Substitutions in a Nanobody Designed Against an Actinomycete Thioesterase

The target was a thioesterase family protein from Actinomycetes.

Target sequence, possibly a single domain: MGRWRLGLFTAEHHLAYYSELREGDSFSVHARVLDRSDKAVHMMTFLLDRERDRLSNTLEILLVHVDLEQRRATPLPRDIATALDGFLAMSAALGWDAPTCGAMRIRR

Starting nanobody, numbered sequentially rather than by an antibody scheme: QVQLQESGGGLVQAGGSLRLSCAASGIIYGIDNAAWYRQTPGKQRERIAIIYFLGITDYVDSVKGRFTISRDDAKNTMYLQMNSLIPEDTAVYYCNLAEYRRRDDERFWGRGTQVTVSS

In silico complex, binder last:
């Protein structure tokens, strides 16, 4: 009897703060997928202060798909990989470079 | 005192391109965020593009894919590249920005530049 034990492991993250967000302020969160391999995803999220039109913070993350029983990286499910490719295309169409830290990349 | 100077407006045929510039003087702490607005007679001024700190941009649907906002922080200048212009883009274009100050919500406006797109 097999059981699926899959998880996403945060391999790296980088959080940068640019302006404070005050209690009660309106905000929005946006995400870009920057890269993926068969087993890993590189992405960034942005917290935008909607009261002042300011960037509050960015969170750059490297995630690895892991088989929790075998405790090793394992290929992303096909449907997830397909969805990530769609998000990659959306990210590429935005016309601005993600403000990455420069030290984080998927190791192949 | 922060002052904004728009330039690059004028008359252009449909399908053509223009590049608007917005030069800021009197900036002490740098530009935090900047935007372009446009207004036609009898209508409310609308924001059409914004560029946040670190270059993040957003646009209204009517200009996505045709207009590009950018900034040159060394020159304290913001730009709007306008491609594939149509007569409906005819308007006065205003630049607007906030200076990088932690607790200052003040925004500054340019005087506007006319863009006229002929069919």
């Amino acid at each position: 009897m097999g059981r699926w034990r899959l998880g996403l492991f945060t391999a790296e993250h980088h959080l940068a703060y640019y302006s404070e967000l005050r209690e009660g302020d309106s905000f929005s969160v946006h995400a870009r997928v920057l890269d993926r391999s068969d087993k890993a995803v590189h992405m960034m999220t942005f917290l935008l202060d909607r009261e002042r039109d300011r960037l509050s913070n960015t969170l750059e993350i490297l995630l690895v798909h892991v088989d929790l029983e075998q405790r090793r990286a394992t290929p992303l499910p096909r449907d997830i990989a397909t969805a990530l490719d769609g998000f990659l295309a959306m990210s590429a169409a935005l016309g601005w470079d993600a403000p990455t830290c420069g030290a984080m990349r998927i190791r192949r | 005192q922060v002052q904004l100077q728009e330039s690059g407006g004028g008359l252009v045929q449909a399908g053509g391109s223009l590049r608007l510039s917005c030069a800021a003087s009197g900036i002490i702490y740098g530009i935090d965020n900047a935007a372009w607005y446009r207004q036609t007679p009898g209508k409310q001024r609308e924001r059409i593009a914004i560029i946040y700190f670190l270059g993040i941009t957003d646009y209204v649907d009517s200009v996505k894919g045709r207009f590009t906002i950018s900034r040159d922080d060394a020159k304290n200048t913001m730009y709007l590249q306008m491609n594939s212009l149509i007569p409906e883009d005819t308007a006065v274009y205003y630049c607007n920005l906030a200076e990088y100050r932690r607790r200052d919500d003040e925004r500054f406006w340019g005087r506007g530049t006319q863009v006229t797109v002929s069919s």

Every structure and outcome below reflects a computed view of the interface, not a laboratory measurement.

1. The starting nanobody served as the first reference. Y52F and L54Q altered its CDR2 loop, where Tyr52 lay against target Leu48, Asp53 and Arg54 and hydrogen-bonded to Arg50, while Leu54 touched target Tyr18, Leu55 and Pro99. Per the model, the pair probably lowered affinity sharply, and it was discarded. No reliable binding pose emerged. Losing a hydrogen bond while making a nonpolar contact polar may have been more than this interface could absorb.

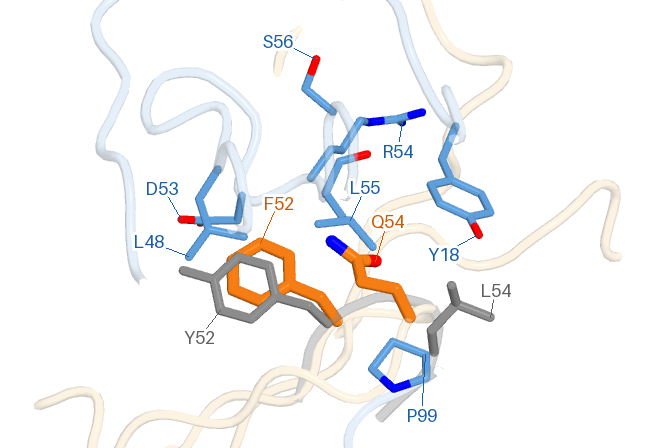
Y52F and L54Q overlaid on the reference pose, with old side chains gray, new ones orange, and target residues, including Tyr18, Leu48 and Leu55, blue. Dashes in these pictures mark polar contacts in a single prediction; the text follows the consensus of the predictions, so the two can differ.

2. L54W enlarged the leucine facing target Tyr18, Leu55 and Pro99, and R103Y replaced a CDR3 arginine that formed a salt bridge with target Glu20 but sat near the like-charged Arg22. Predicted binding was greatly weakened, and the reference stood. The nanobody could not be placed with confidence. Tryptophan may have been too bulky, although the loss of the salt bridge could also have been responsible.

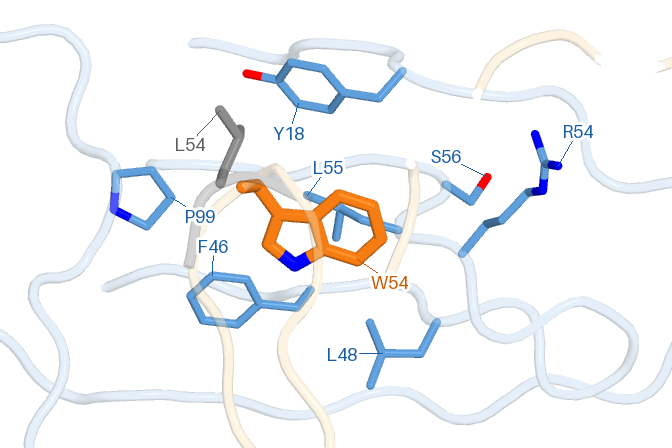
L54W overlaid on the reference pose, near target Tyr18, Leu55 and Pro99.

3. I56M and T57P changed neighbors in CDR2. Ile56 touched target Phe46, Leu55 and Trp96, and Thr57 rested against that tryptophan and hydrogen-bonded to it. By the model's reckoning, the variant was a stronger binder, and it became the reference. Met56 reached target His30, Phe46, Leu48 and Trp96, while Pro57 stayed against Trp96 without the hydrogen bond. Flexible methionine may have fitted this largely nonpolar patch better, and proline may have stiffened the loop, but their effects were not separated.

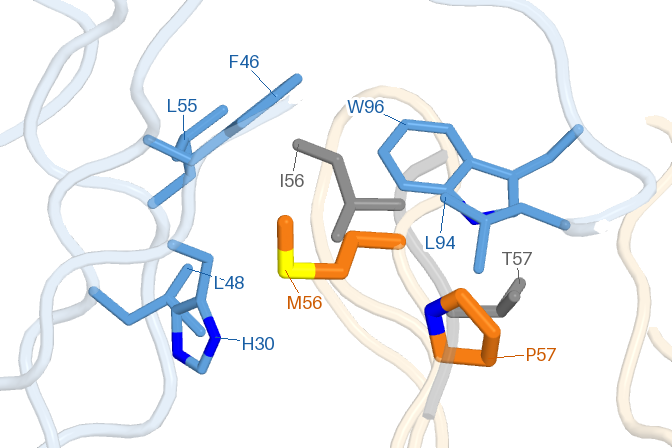
I56M and T57P with target His30, Phe46, Leu48 and Trp96.

4. D32E lengthened a CDR1 aspartate that lay against target Arg54 in a salt bridge, and E99Y replaced a CDR3 glutamate that grazed the same arginine. The model indicated that affinity probably fell steeply, and neither substitution was kept. There was no dependable pose to inspect. Glutamate preserves the charge, so any harm from D32E presumably came from its length; the new tyrosine may also have interfered.

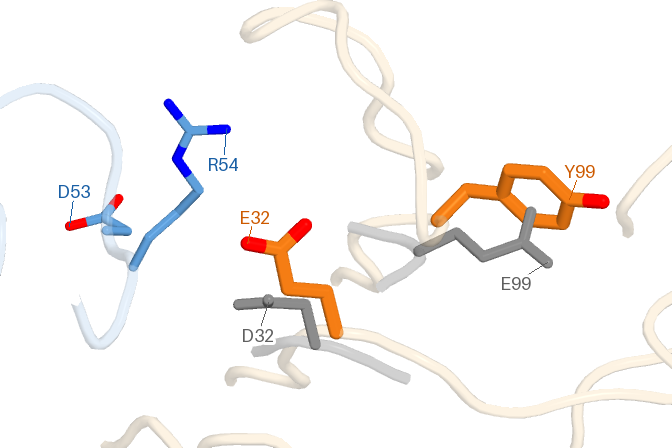
D32E and E99Y with target Asp53 and Arg54.

5. D58E extended a CDR2 aspartate that only just reached target Arg50, and Y100V shrank a CDR3 tyrosine that brushed target Tyr18 and Arg54. Predicted binding improved, and both substitutions entered the reference. Glu58 formed a salt bridge with target Arg50, while Val100 had only marginal contact with target Arg54. The extra methylene plausibly brought the charges within range, though a contribution from valine could not be excluded.

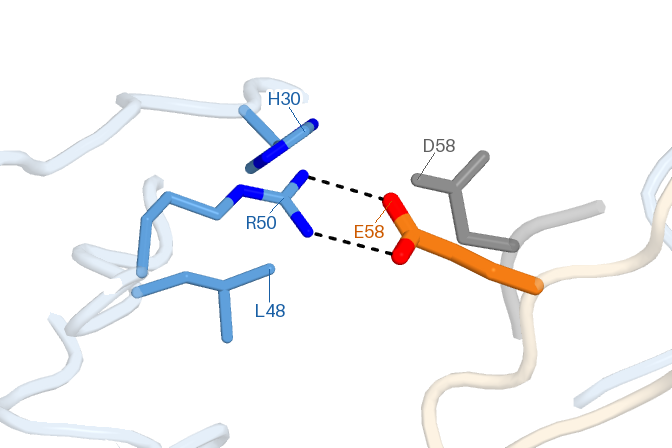
D58E with target His30, Leu48 and Arg50.

6. D32E was next paired with P57Y, altering the aspartate bridged to target Arg54 and the proline resting on target Trp96. In the model's estimate, this was a far weaker binder than the reference, and it was set aside. Its placement on the target was uncertain. A second poor result involving Glu32 cast suspicion on that residue, but exchanging a compact proline for tyrosine could also have disturbed CDR2.

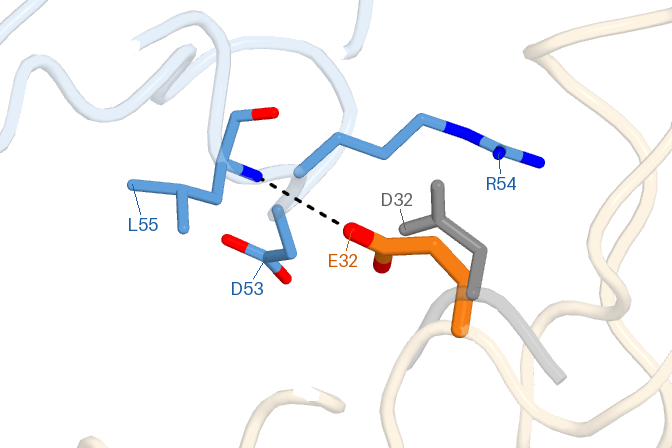
D32E with target Asp53, Arg54 and Leu55.

7. L54F and G55T enlarged adjacent CDR2 residues. Leu54 contacted target Tyr18, Leu55 and Pro99, and Gly55 skimmed target Trp96. Per the model, the substitutions probably reduced affinity greatly, and both were dropped. No trustworthy complex was obtained. As in design 2, an aromatic ring may have crowded position 54. Alternatively, the loop may have needed backbone angles that are easy for glycine and difficult for threonine.

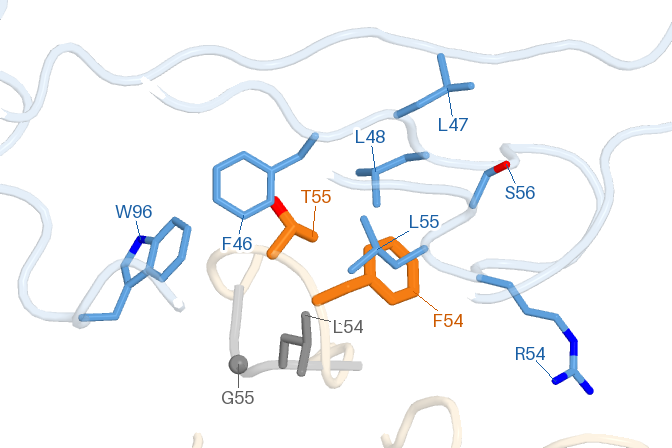
L54F and G55T overlaid on the reference pose, near target Phe46, Leu48, Leu55 and Trp96.

8. F53K replaced the CDR2 phenylalanine lying against target Tyr18 and Leu55. Binding was predicted to improve, and the design became the reference. Lys53 kept both neighbors, and binder Tyr52 regained a contact with target Arg54, although binder Asn33 stopped packing against target Asp53 and the backbone of binder Glu99 lost a hydrogen bond to target Arg54. Lysine can pack through its methylenes while leaving its charge in water, but the contacts did not clearly explain the gain.

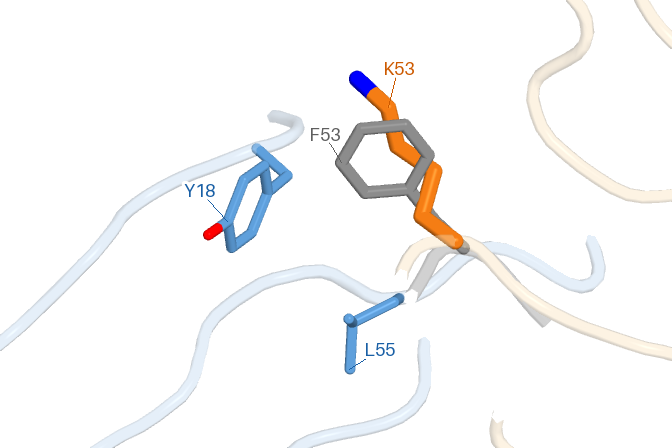
F53K with target Tyr18 and Leu55.

9. Y52F alone removed the hydroxyl from the tyrosine that hydrogen-bonded to target Arg50 and lay against Leu48, Asp53 and Arg54. By the model's reckoning, the variant bound about as well as the reference, which was retained. Phe52 preserved the packing without the hydrogen bond, suggesting that the ring mattered more than the hydroxyl in this background.

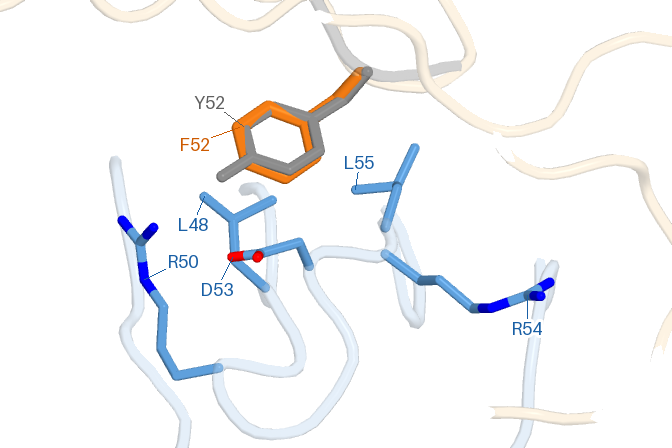
Y52F with target Leu48, Arg50, Asp53 and Arg54.

10. Y52F and L54Q, the pair from design 1, were applied to the current reference. Tyr52 still hydrogen-bonded to target Arg50, and Leu54 still touched target Tyr18, Leu55 and Pro99. Affinity probably changed little, according to the model, and the pair was not adopted. Both new residues kept their predecessors' packing partners, though the hydrogen bond disappeared. The substitutions acquired since design 1 had apparently made the interface more tolerant, showing how an outcome can depend on the surrounding sequence.

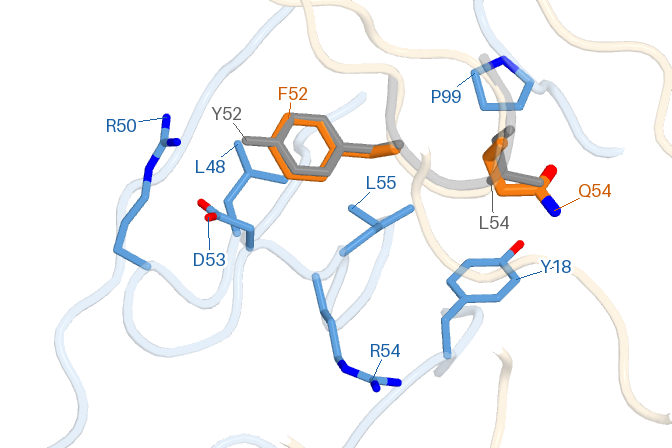
Y52F and L54Q with target Tyr18, Leu48, Arg50, Leu55 and Pro99.

11. L54Q by itself put an amide in place of the leucine beside target Tyr18, Leu55 and Pro99. Predicted binding was essentially unchanged, and leucine stayed. Gln54 met the same residues, while binder Lys53 lost contact with target Leu55. Because glutamine is close to leucine in size, fit may have counted for more here than strictly nonpolar character.

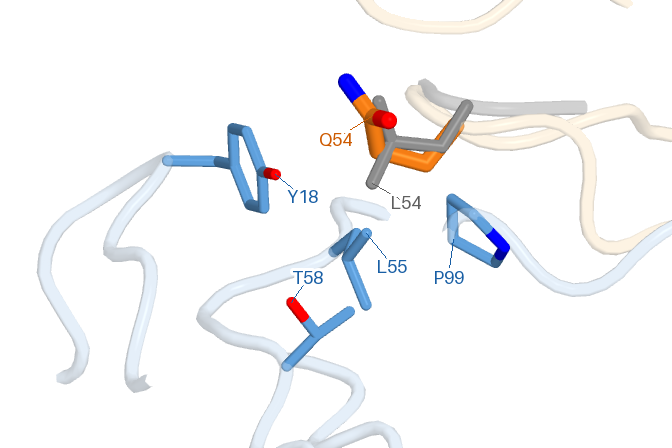
L54Q with target Tyr18, Leu55, Thr58 and Pro99.

12. I50P and Y52H changed CDR2 residues that both contacted target Asp53; the tyrosine also met target Leu48, Arg50 and Arg54. The model rated the variant a much weaker binder, and it was rejected. Pro50 scarcely reached target Asp53, and His52 retained only target Leu48 and Asp53. A new salt bridge from binder Asp104 to target Arg54 did not compensate. Proline may have distorted the strand entering the loop, and the smaller, more polar histidine may have packed less well.

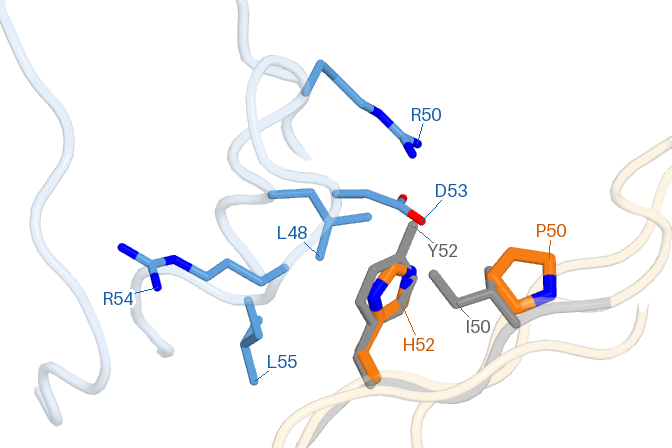
I50P and Y52H with target Leu48, Arg50, Asp53 and Arg54.

13. G55P in CDR2 and A98V in CDR3 replaced small residues in light contact with target Trp96 and Arg54, respectively. Per the model, they probably cost a great deal of affinity, and the reference stood. Pro55 grazed target Trp96 and Asp97, and Val98 made no consistent contact. Binder Asp104 lost its salt bridge to target Arg52, while binder Asp105 gained one to target Arg54. These shifts suggested altered loop shapes, and, as in design 7, losing glycine was a possible cause.

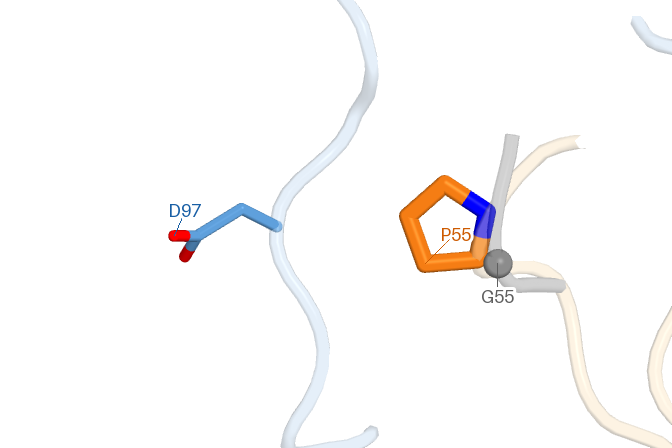
G55P with target Asp97.

14. K53T shortened the lysine against target Tyr18 and Leu55, and M56R replaced the methionine among target His30, Phe46, Leu48 and Trp96. Computed binding was far weaker than that of the reference, and neither substitution was carried forward. The model found no convincing pose. Burying arginine's charge in a largely hydrophobic patch was a likely penalty, although threonine's shorter reach may have contributed.

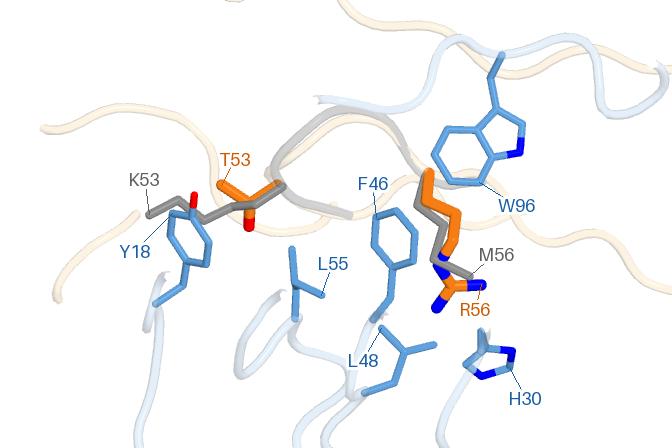
K53T and M56R overlaid on the reference pose, near target Tyr18, His30, Phe46, Leu48 and Trp96.

15. D32Y exchanged the CDR1 aspartate resting against target Arg54 for a large aromatic residue. By the model's reckoning, the variant was a far weaker binder, and aspartate was kept. Its contacts could not be reliably assigned. This single substitution showed that position 32 was itself sensitive, perhaps because a short acidic side chain best suited the space beside the arginine.

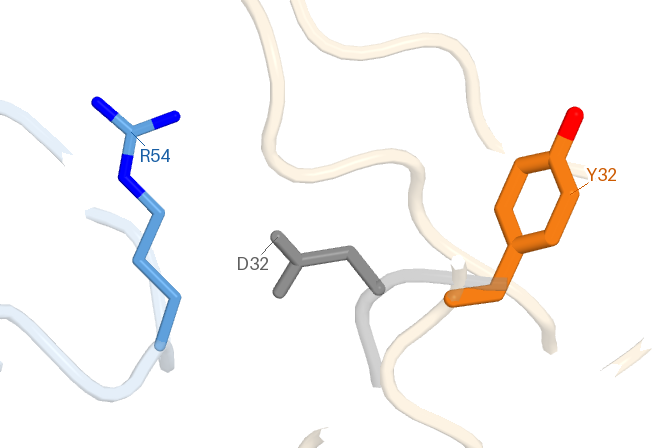
D32Y with target Arg54.

16. R103D reversed the charge of a CDR3 residue that by now only brushed target Arg54. The model suggested that affinity was probably about the same, and the reference was retained. The backbone of Asp103 hydrogen-bonded to target Arg22, and that of binder Arg102 to target Arg54. Binder Asp104 lost its packing and salt bridge with target Arg52, which binder Asp105 now touched. The gains and losses may have canceled.

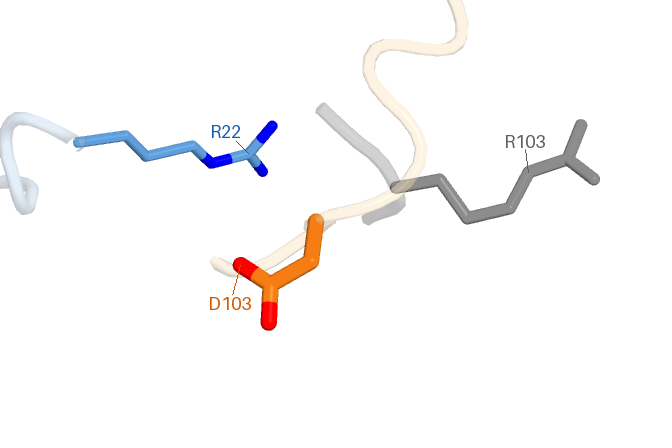
R103D with target Arg22.

17. N33S shortened a CDR1 asparagine that hydrogen-bonded to the backbone of target Asp53. Predicted binding stayed roughly level with the reference, and the substitution was not taken up. Ser33 bonded to the same backbone. Elsewhere, binder Arg107 gained a hydrogen bond to the backbone of target Arg52, and binder Lys53 lost contact with target Leu55. Either small polar side chain seemed able to fill this role.

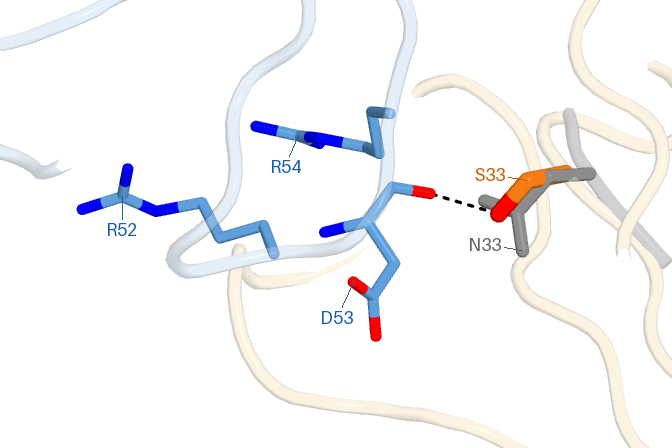
N33S with target Arg52, Asp53 and Arg54.

18. D32I removed the charge beside target Arg54, and Y52F removed the hydroxyl bonded to target Arg50. The model judged the variant a weaker binder than the reference, and it was discarded. Ile32 and Phe52 kept the earlier packing, but binder Asp104 lost its salt bridge to target Arg52 as binder Asp105 formed one with target Arg54. Since Y52F alone had been neutral, isoleucine was the likelier cause, possibly because it could not complement the arginine's charge.

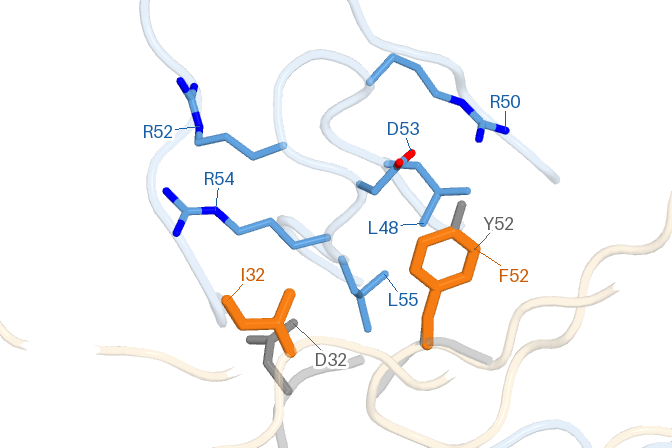
D32I and Y52F with target Leu48, Arg50, Arg52 and Arg54.

19. D104Q neutralized the CDR3 aspartate that formed salt bridges with target Arg22 and Arg52. Per the model, it probably made little difference to affinity, and the reference stood. Gln104 still lay against target Arg52, and its backbone hydrogen-bonded to target Arg54. The salt bridges may have contributed little, or the new bond may have offset their loss.

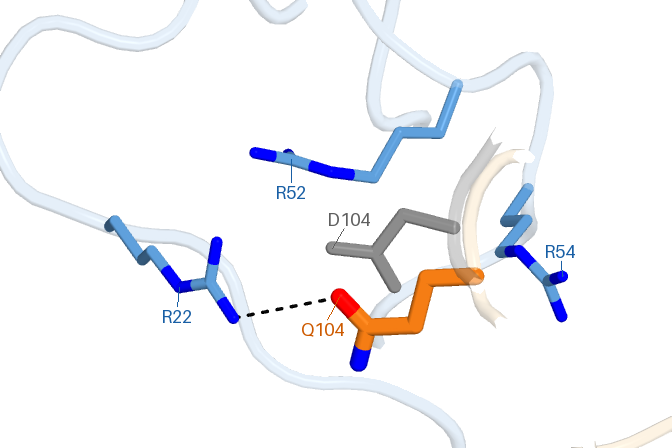
D104Q with target Arg22, Arg52 and Arg54.

The best overall was design 8, carrying F53K, I56M, T57P, D58E and Y100V. It was predicted to bind far better than the starting nanobody, with moderate confidence in the modeled interface.

Final sequence: QVQLQESGGGLVQAGGSLRLSCAASGIIYGIDNAAWYRQTPGKQRERIAIIYKLGMPEYVDSVKGRFTISRDDAKNTMYLQMNSLIPEDTAVYYCNLAEVRRRDDERFWGRGTQVTVSS

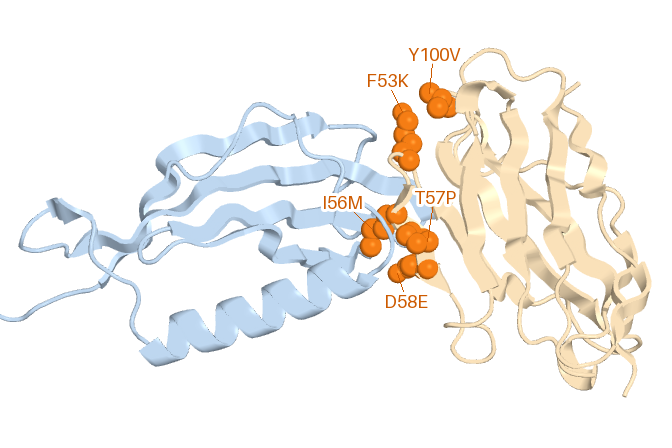
The whole final complex, with the target pale blue, the binder pale orange, and side chains that differ from the start as orange spheres.

For this target, the predictions favored an interface carried mainly by CDR2. Binder Met56 and Pro57, introduced together, covered the patch formed by target His30, Phe46, Leu48 and Trp96. Glutamate at binder position 58, introduced with Val100, was long enough to pair with target Arg50, and lysine was preferred to phenylalanine at position 53, against target Tyr18 and Leu55. With these in place, binder position 52 accepted tyrosine or phenylalanine, and position 54 leucine or glutamine. In CDR1, the predictions favored aspartate at position 32, beside target Arg54, and accepted either asparagine or serine at 33. The CDR3 charges at 103 and 104 were individually dispensable.

The clearest change to avoid was replacing binder Asp32, since every design that did so had weaker predicted binding. The predictions also disfavored designs with an aromatic residue at binder position 54, a replacement for Gly55, arginine at 56, or proline at 50 with histidine at 52, although each of these was tested only as part of a pair.